# Substitutions at a three-helix binder interface on ribosomal protein L23

One lysine stood out in the site studied here: two acidic side chains of the starting binder reached it at once. The target was the 50S ribosomal protein L23 from a termite gut metagenome, in a sequence that may be one domain of the protein. The binder was a 74-residue minibinder.

Target sequence: MEYTTAPLRKVISPKETLKNLPIGVEYEILAKDIKSNVLRSMKTQLEREFDMKFKVSEAGLVDRTKVTRLK

Starting binder sequence: PSEAERVVLDFAREQGLSFSEARRLVEEESSYLAMYLADFAEARGYSDREIERILIDLFDMGEEVVRYLERNLQ

Modelled complex:
């Protein structure tokens, strides 16, 4: 059985999304596109693997996450 | 076994994955796997922070997860 993406869910690579962010710009990512727990886990992974830093904040938001690439 | 090992095994079984398919997901498609696991674990009652930890542990302990799958999938 194949684990393919759900028909109603756009395929987005969370890791590539963060990796390709321009430095210094705050983005809002809708939870329906990428969940905050996924973004926080990818932040941890990317910061370990590369010379990158991110700020990931929900700040009371329920439907989106703010992400800023710092380097 | 860790929670990451348990959740990935449960996911693989629910999806009917062979060991080879599950290993490939862990080793080669982990970013996509994270998307599916987050939804799967949420449906099973894991909290937001538990899911974040499970995903971090998966990335940190991928080899251990693969060995666990090898022992427990066909």

No binding was measured; both the structures and the effects reported below were computed by a structure prediction model.

The lysine was K35 of the target, and binder residues D39 and E42, both on helix 2, formed salt bridges with it. Elsewhere on helix 2, binder S31, Y32 and M35 met the target loop from V11 to K15. Helix 3 lay along the target helix that begins near S36: binder D48 and E52 paired with R40, I51 packed on N37, and L55, I56 and F59 covered the stretch from V38 to Q45. Each variant below is compared with the parent sequence, meaning the best design up to that point.

## Around P14 and R48

The first variant combined Q to L at position 15, on helix 1, with M to E at position 35, on helix 2. When these substitutions were put into the binder, predicted affinity for the target fell. L15 gained packing on target Y3, where Q15 had no steady partner. M35 had packed on P14, whereas E35 lay against I34 and V38. A likely reason is that the acidic side chain gained only apolar neighbors and no partner for its charge. The parent sequence was unchanged.

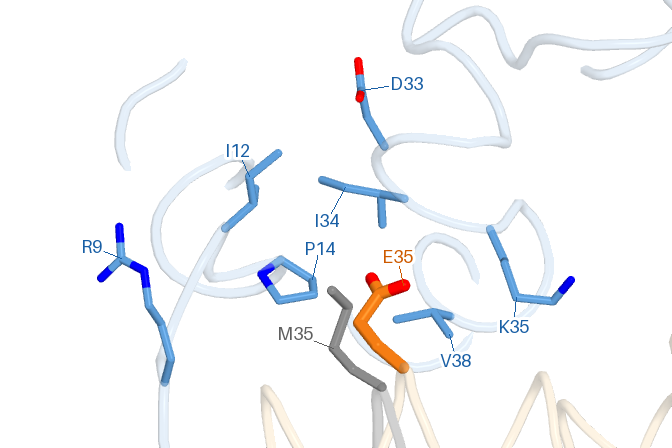
Close-up of M to E at position 35, with target residues R9, I12, P14, D33, I34, K35 and V38; the old side chain is gray, the new one orange and the target blue. The close-ups each come from a single predicted structure, whose polar contacts are dashed; the text follows the consensus of the predictions, so the two can differ.

The next variant paired R to H at position 24, on helix 2, with D to A at position 60, on helix 3. Computed scoring against the target placed it above the parent sequence. The contacts at the two positions do not explain this: A60 gave up a salt bridge with target R48 and kept only slight contact, while residue 24 had no steady contact before or after. Gains appeared elsewhere, with F11 and Q15 packing on L8 and S31 hydrogen-bonding to S13. This variant became the parent sequence.

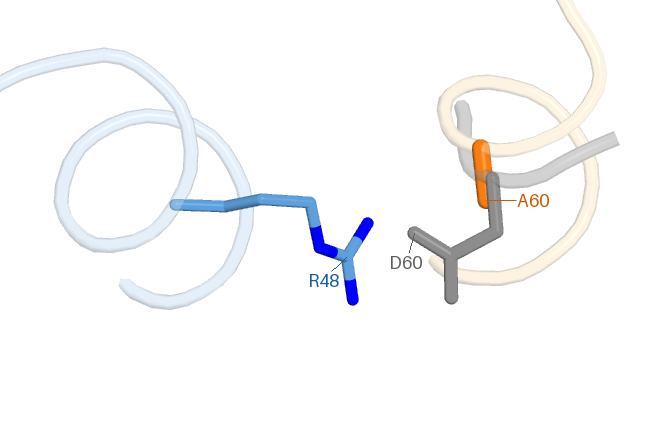
Close-up of D to A at position 60, with target residue R48.

## The V11 to S13 loop, K35 and R40

Y to W at position 32, on helix 2, was then combined with E to D at position 52, on helix 3. The variant's predicted affinity for the target decreased by a large margin. W32 still packed on V11, I12 and S13, exchanging K10 for P14. D52 kept the salt bridge with R40 and replaced packing on N37 with a hydrogen bond to it. Binder F11, Q15 and Y36 all lost their packing on L8, possibly because the bulkier W32 disturbed the fit nearby. The parent sequence stayed as it was.

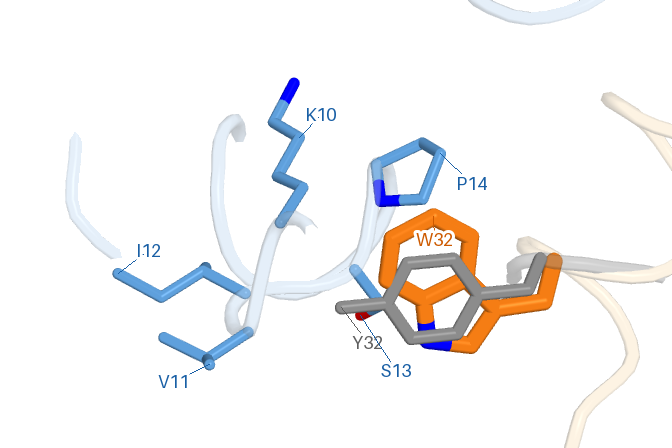
Close-up of Y to W at position 32, with target residues K10, V11, I12, S13 and P14.

The following variant carried E to N at position 42 and D to E at position 48. When both were put into the binder, predicted affinity for the target fell far below that of the parent sequence, which was retained. E42 had formed a salt bridge with K35. D48 had paired with R40 and hydrogen-bonded to N37, despite lying near the like-charged E58. The model no longer placed the variant reliably, so its new contacts cannot be read. The neutral N42 could not replace the charge facing K35, which may have contributed.

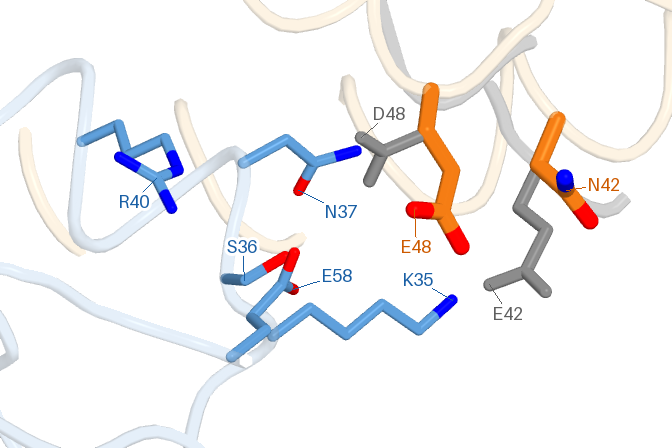
Close-up of D to E at position 48 and E to N at position 42, with target residues K35, S36, N37, R40 and E58.

## K15, L8 and P14

S to E at position 31 was tested with Y to M at position 36, both on helix 2. Computed scoring against the target placed the variant about level with the parent sequence, which was kept. E31 preserved the hydrogen bonds to S13 and to the backbone of K15, and it packed more widely, on S13, P14, K15 and M42. M36 lost everything Y36 had made: packing on L8 and R9 and a hydrogen bond to the backbone of R9. The broader contact of the longer E31 may have offset that loss.

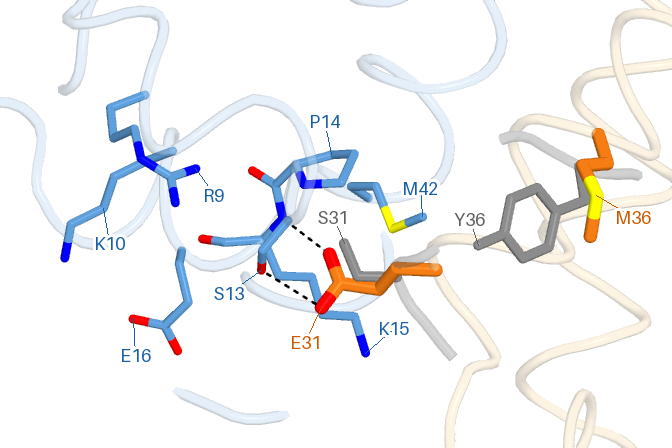
Close-up of S to E at position 31 and Y to M at position 36, with target residues R9, K10, S13, P14, K15, E16 and M42.

Position 31 was next changed from S to K, alongside E to P at position 52. The variant's predicted affinity for the target decreased sharply, and the parent sequence stood. In the parent, S31 hydrogen-bonded to S13 and to the backbone of K15, and E52 held R40 through a salt bridge. No dependable arrangement was predicted for the variant. Proline tends to disrupt helices, so P52 may have disturbed helix 3, though the pairing leaves the share of K31 unknown.

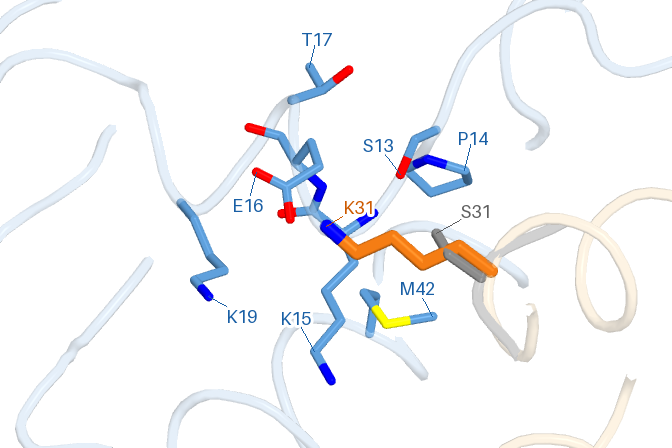
Close-up of S to K at position 31, with the variant laid onto the earlier design's pose and target residues S13, P14, K15, E16, T17, K19 and M42.

M to Q at position 35 was then joined with Y to L at position 36. When these entered the binder, predicted affinity for the target fell, and the parent sequence was retained. Q35 kept packing on P14, added packing on R9, and hydrogen-bonded to the backbone of R9 and I12. L36 had no steady contact with the target, losing L8 and R9. Leucine cannot form the side-chain hydrogen bond that Y36 made, and this loss may have outweighed the gains at position 35.

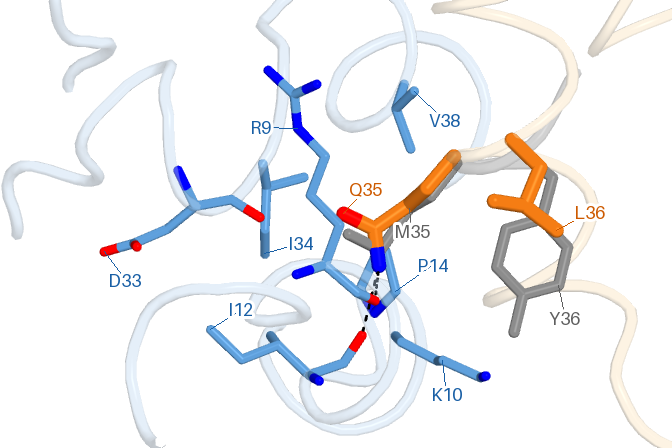
Close-up of M to Q at position 35 and Y to L at position 36, with target residues R9, K10, I12, P14, D33, I34 and V38.

## From K35 to M42

A to S at position 38, on helix 2, was paired with F to L at position 59, on helix 3. Computed scoring against the target placed the variant above the parent sequence, which it replaced. A38 had made only slight contact with K35, N37 and V38. S38 formed a backbone hydrogen bond to K35 and further hydrogen bonds to K35 and N37. L59 packed on S41, M42 and Q45, where F59 had packed on Q45 alone. The small, polar serine plausibly helped, but the two changes were not separated.

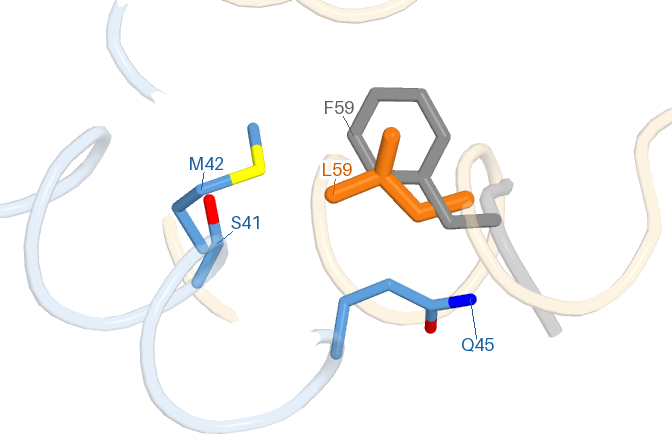
Close-up of F to L at position 59, with target residues S41, M42 and Q45.

The next variant carried E to Q at position 21 and D to N at position 39, both on helix 2. Its predicted affinity for the target decreased, so the parent sequence did not change. Q21 made only slight contact with M1 and Y3. N39 still hydrogen-bonded to K35, but the salt bridge of D39 was gone. Losing the negative charge opposite a lysine probably counted against the variant, although F11 and Y36 also lost their packing on L8, and Y36 its packing on R9.

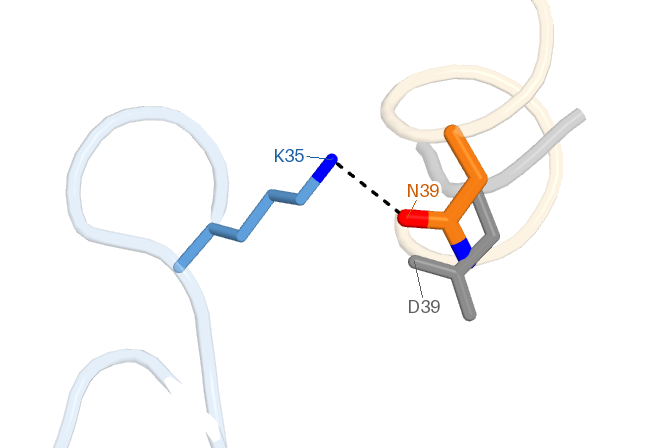
Close-up of D to N at position 39, with target residue K35.

## K10, the V11 to S13 loop and R40

E to D at position 29 was combined with Y to M at position 32. When the pair was put into the binder, predicted affinity for the target fell, and the parent sequence was kept. E29 had packed on K10 and formed a salt bridge with it; D29 reached nothing steadily. Y32 had packed on K10, I12 and S13, while M32 packed only on V11. The flexible methionine lacks the aromatic ring of tyrosine, which may explain its narrower contact.

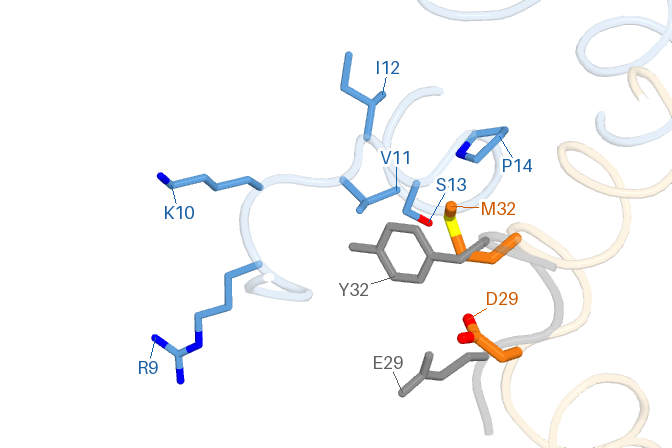
Close-up of Y to M at position 32 and E to D at position 29, with target residues R9, K10, V11, I12, S13 and P14.

Y to I at position 32 was then tried with E to F at position 52. Computed scoring against the target placed this variant far below the parent sequence, which remained in use. Y32 had covered K10, I12 and S13, and E52 had packed on R40 and paired with its charge. The predicted position of the variant was too uncertain to assign new contacts. F52 carries no charge to pair with R40, a plausible part of the loss.

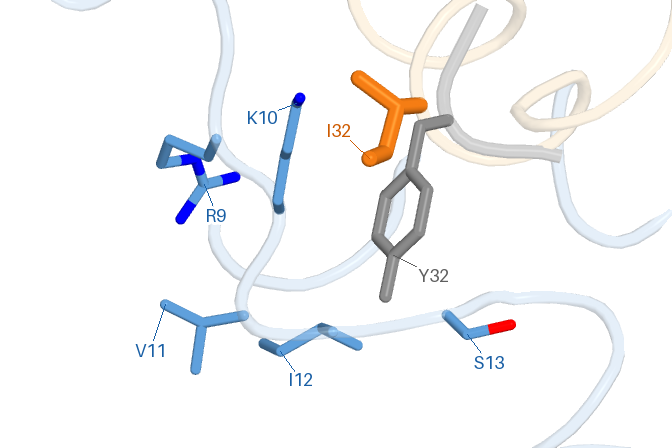
Close-up of Y to I at position 32, with the variant laid onto the earlier design's pose and target residues R9, K10, V11, I12 and S13.

## K35 and N37

D to E at position 39 was joined with E to P at position 42, changing both partners of K35 together. The variant's predicted affinity for the target decreased greatly, leaving the parent sequence in place. E39 retained the negative charge of D39 on a longer side chain, whereas P42 removed the charge of E42. No trustworthy interface was predicted. Proline's poor fit within a helix may have upset helix 2.

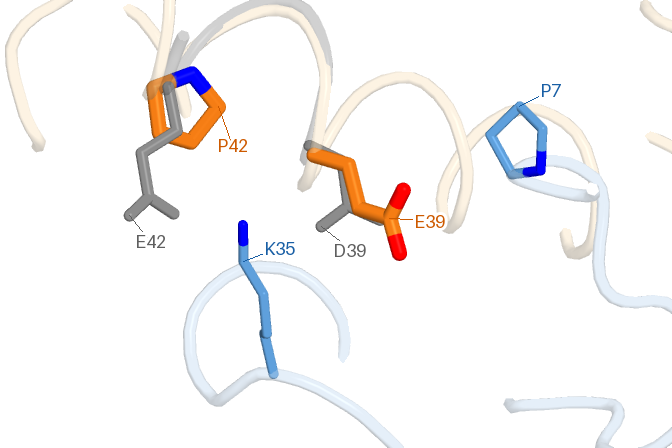
Close-up of D to E at position 39 and E to P at position 42, with the variant laid onto the earlier design's pose and target residues P7 and K35.

The same D to E at position 39 was also paired with S to E at position 38. When both were introduced, predicted affinity for the target fell by a large margin, and the parent sequence was unchanged. S38 had hydrogen-bonded to K35 and N37, beside the salt bridge from D39 to K35. Again the model gave no firm placement. Glutamate is much larger than serine and may not have fitted at position 38, though the longer E39 could also have contributed.

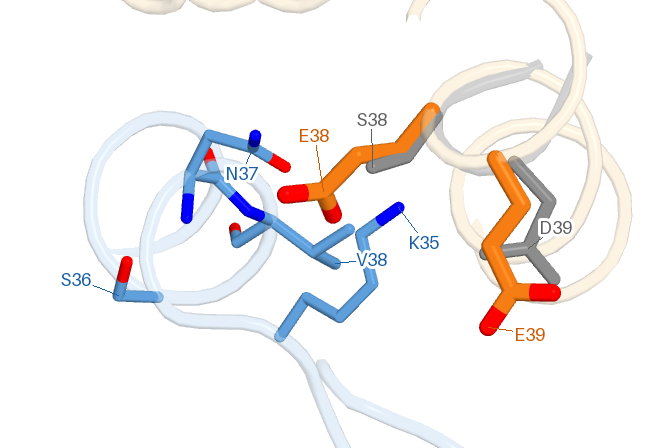
Close-up of S to E at position 38 and D to E at position 39, with the variant laid onto the earlier design's pose and target residues K35, S36, N37 and V38.

## P14 to I34

D to A at position 10, on helix 1, accompanied a return to M to Q at position 35, this time with Y36 intact. Computed scoring against the target placed the variant above the parent sequence, and it was carried forward. Residue 10 had no steady target contact before or after. M35 had packed on P14 and V38; Q35 packed on V11, P14 and I34 and hydrogen-bonded to the backbone of I12 and D33. The polar amide of glutamine suits such bonds better than methionine does, which may explain part of the gain. Contacts with K10 from E29 and Y32 were lost.

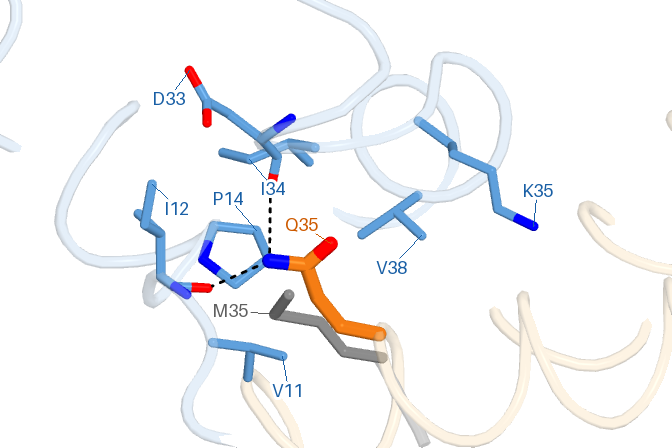
Close-up of M to Q at position 35, with target residues V11, I12, P14, D33, I34, K35 and V38.

## V38 and the target helix to Q45

A to R at position 34, on helix 2, was tested with L to E at position 59, on helix 3. The variant's predicted affinity for the target decreased sharply, and the parent sequence held. A34 had lain lightly against V38, and L59 had packed on S41, M42 and Q45. The new contacts could not be resolved with confidence. A charged glutamate is a poor replacement for leucine beside M42, which may have contributed.

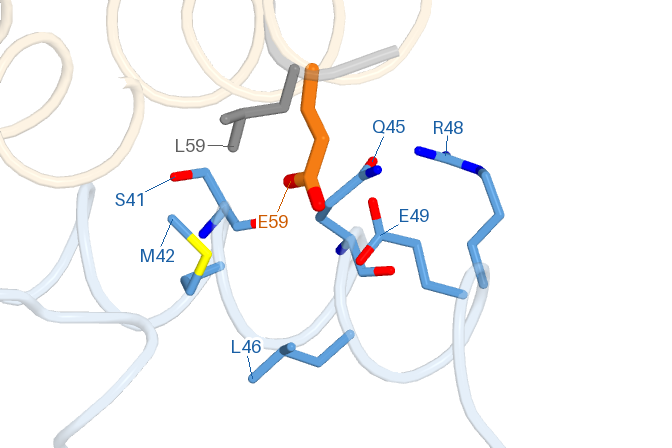
Close-up of L to E at position 59, with the variant laid onto the earlier design's pose and target residues S41, M42, Q45, L46, R48 and E49.

Position 34 was changed again, from A to K, together with I to L at position 51. When these were put into the binder, predicted affinity for the target fell far below the parent sequence, which was kept. I51 had packed on N37, and L51 was a conservative replacement in size and polarity. The variant had no reliable predicted placement. The long, charged K34 may have been too large where alanine only grazed V38.

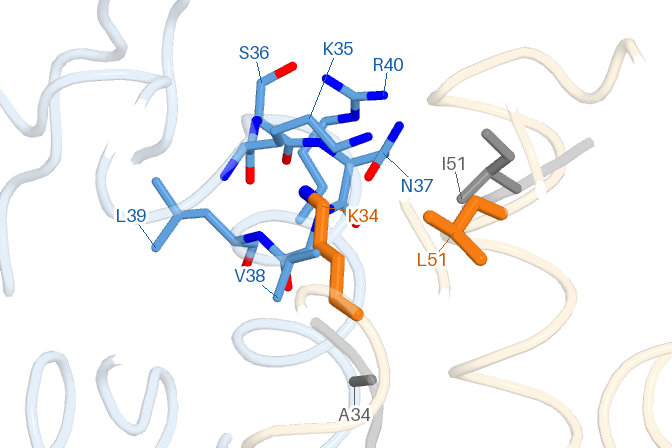
Close-up of I to L at position 51 and A to K at position 34, with the variant laid onto the earlier design's pose and target residues K35, S36, N37, V38, L39 and R40.

S to Q at position 38 was combined with L to I at position 59. Computed scoring against the target placed the variant far below the parent sequence, which again stood. Q38 packed on K35, N37 and V38 and hydrogen-bonded to N37, but the hydrogen bonds to K35 were lost. I59 packed on the same three residues as L59. On helix 3, D48 and E52 lost their salt bridges with R40, and I51 its packing on N37. The larger Q38 may have disturbed this neighboring surface.

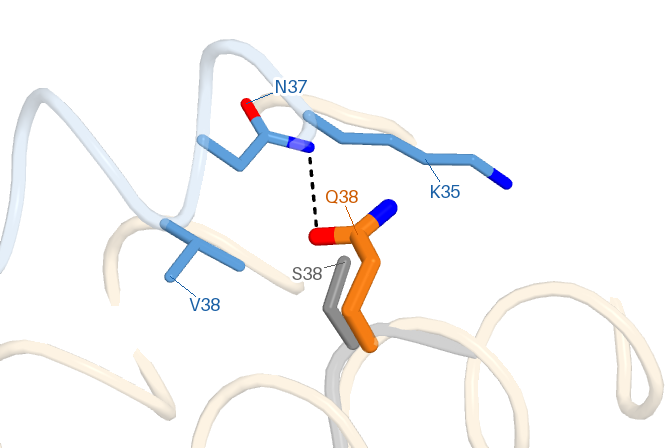
Close-up of S to Q at position 38, with target residues K35, N37 and V38.

## The final design

The best design overall was the variant that introduced D to A at position 10 and M to Q at position 35. It also carried the earlier H24, A60, S38 and L59, and its predicted affinity was far above that of the starting binder.

Final binder sequence: PSEAERVVLAFAREQGLSFSEARHLVEEESSYLAQYLSDFAEARGYSDREIERILIDLLAMGEEVVRYLERNLQ

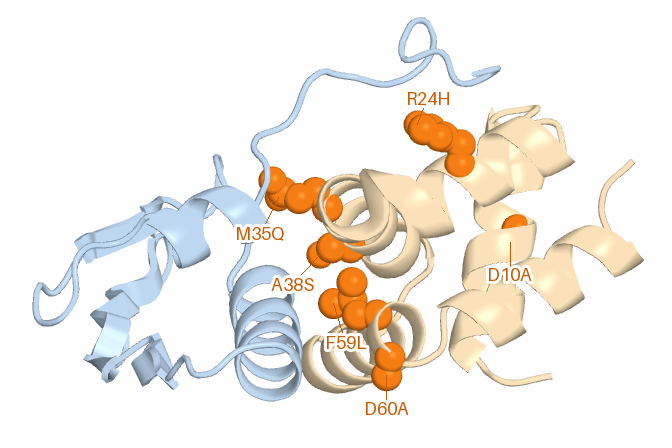
The whole final complex, with the target in pale blue, the binder in pale orange and the side chains that differ from the start as orange spheres.

## What this target wants from a binder

The predictions favor a binder that keeps negative charge opposite the target's basic residues. D39 and E42 served K35, while D48 and E52 served R40. Aspartate was the best residue tried at position 39: neutral N39 and longer E39 both appeared only in weaker variants. Every change at 42, 48 or 52 also came with a large predicted loss, but always beside a second substitution, so the individual costs remain uncertain.

Against the V11 to S13 loop, the predictions favor tyrosine at position 32; W, M and I all occurred in weaker variants. Position 35, facing P14, appears to want a neutral side chain able to hydrogen-bond to the loop backbone. Glutamine did this in the final design, while glutamate did not. Keeping Y36 on L8 and R9 seems prudent, although its loss was tolerated alongside E31.

Near K35 and N37, position 38 appears to want something small and polar: serine was favored, and the larger E and Q were not. Position 34 is best left small, since both long basic residues tried there accompanied large losses. Along S41, M42 and Q45, the predictions favor apolar side chains at positions 55, 56 and 59, though only 59 was tested. Leucine did well there, glutamate did not, and the verdict on isoleucine is clouded by Q38. Proline within helix 2 or 3 is best avoided. Because all substitutions were made in pairs, these preferences are guides for new designs, not isolated effects.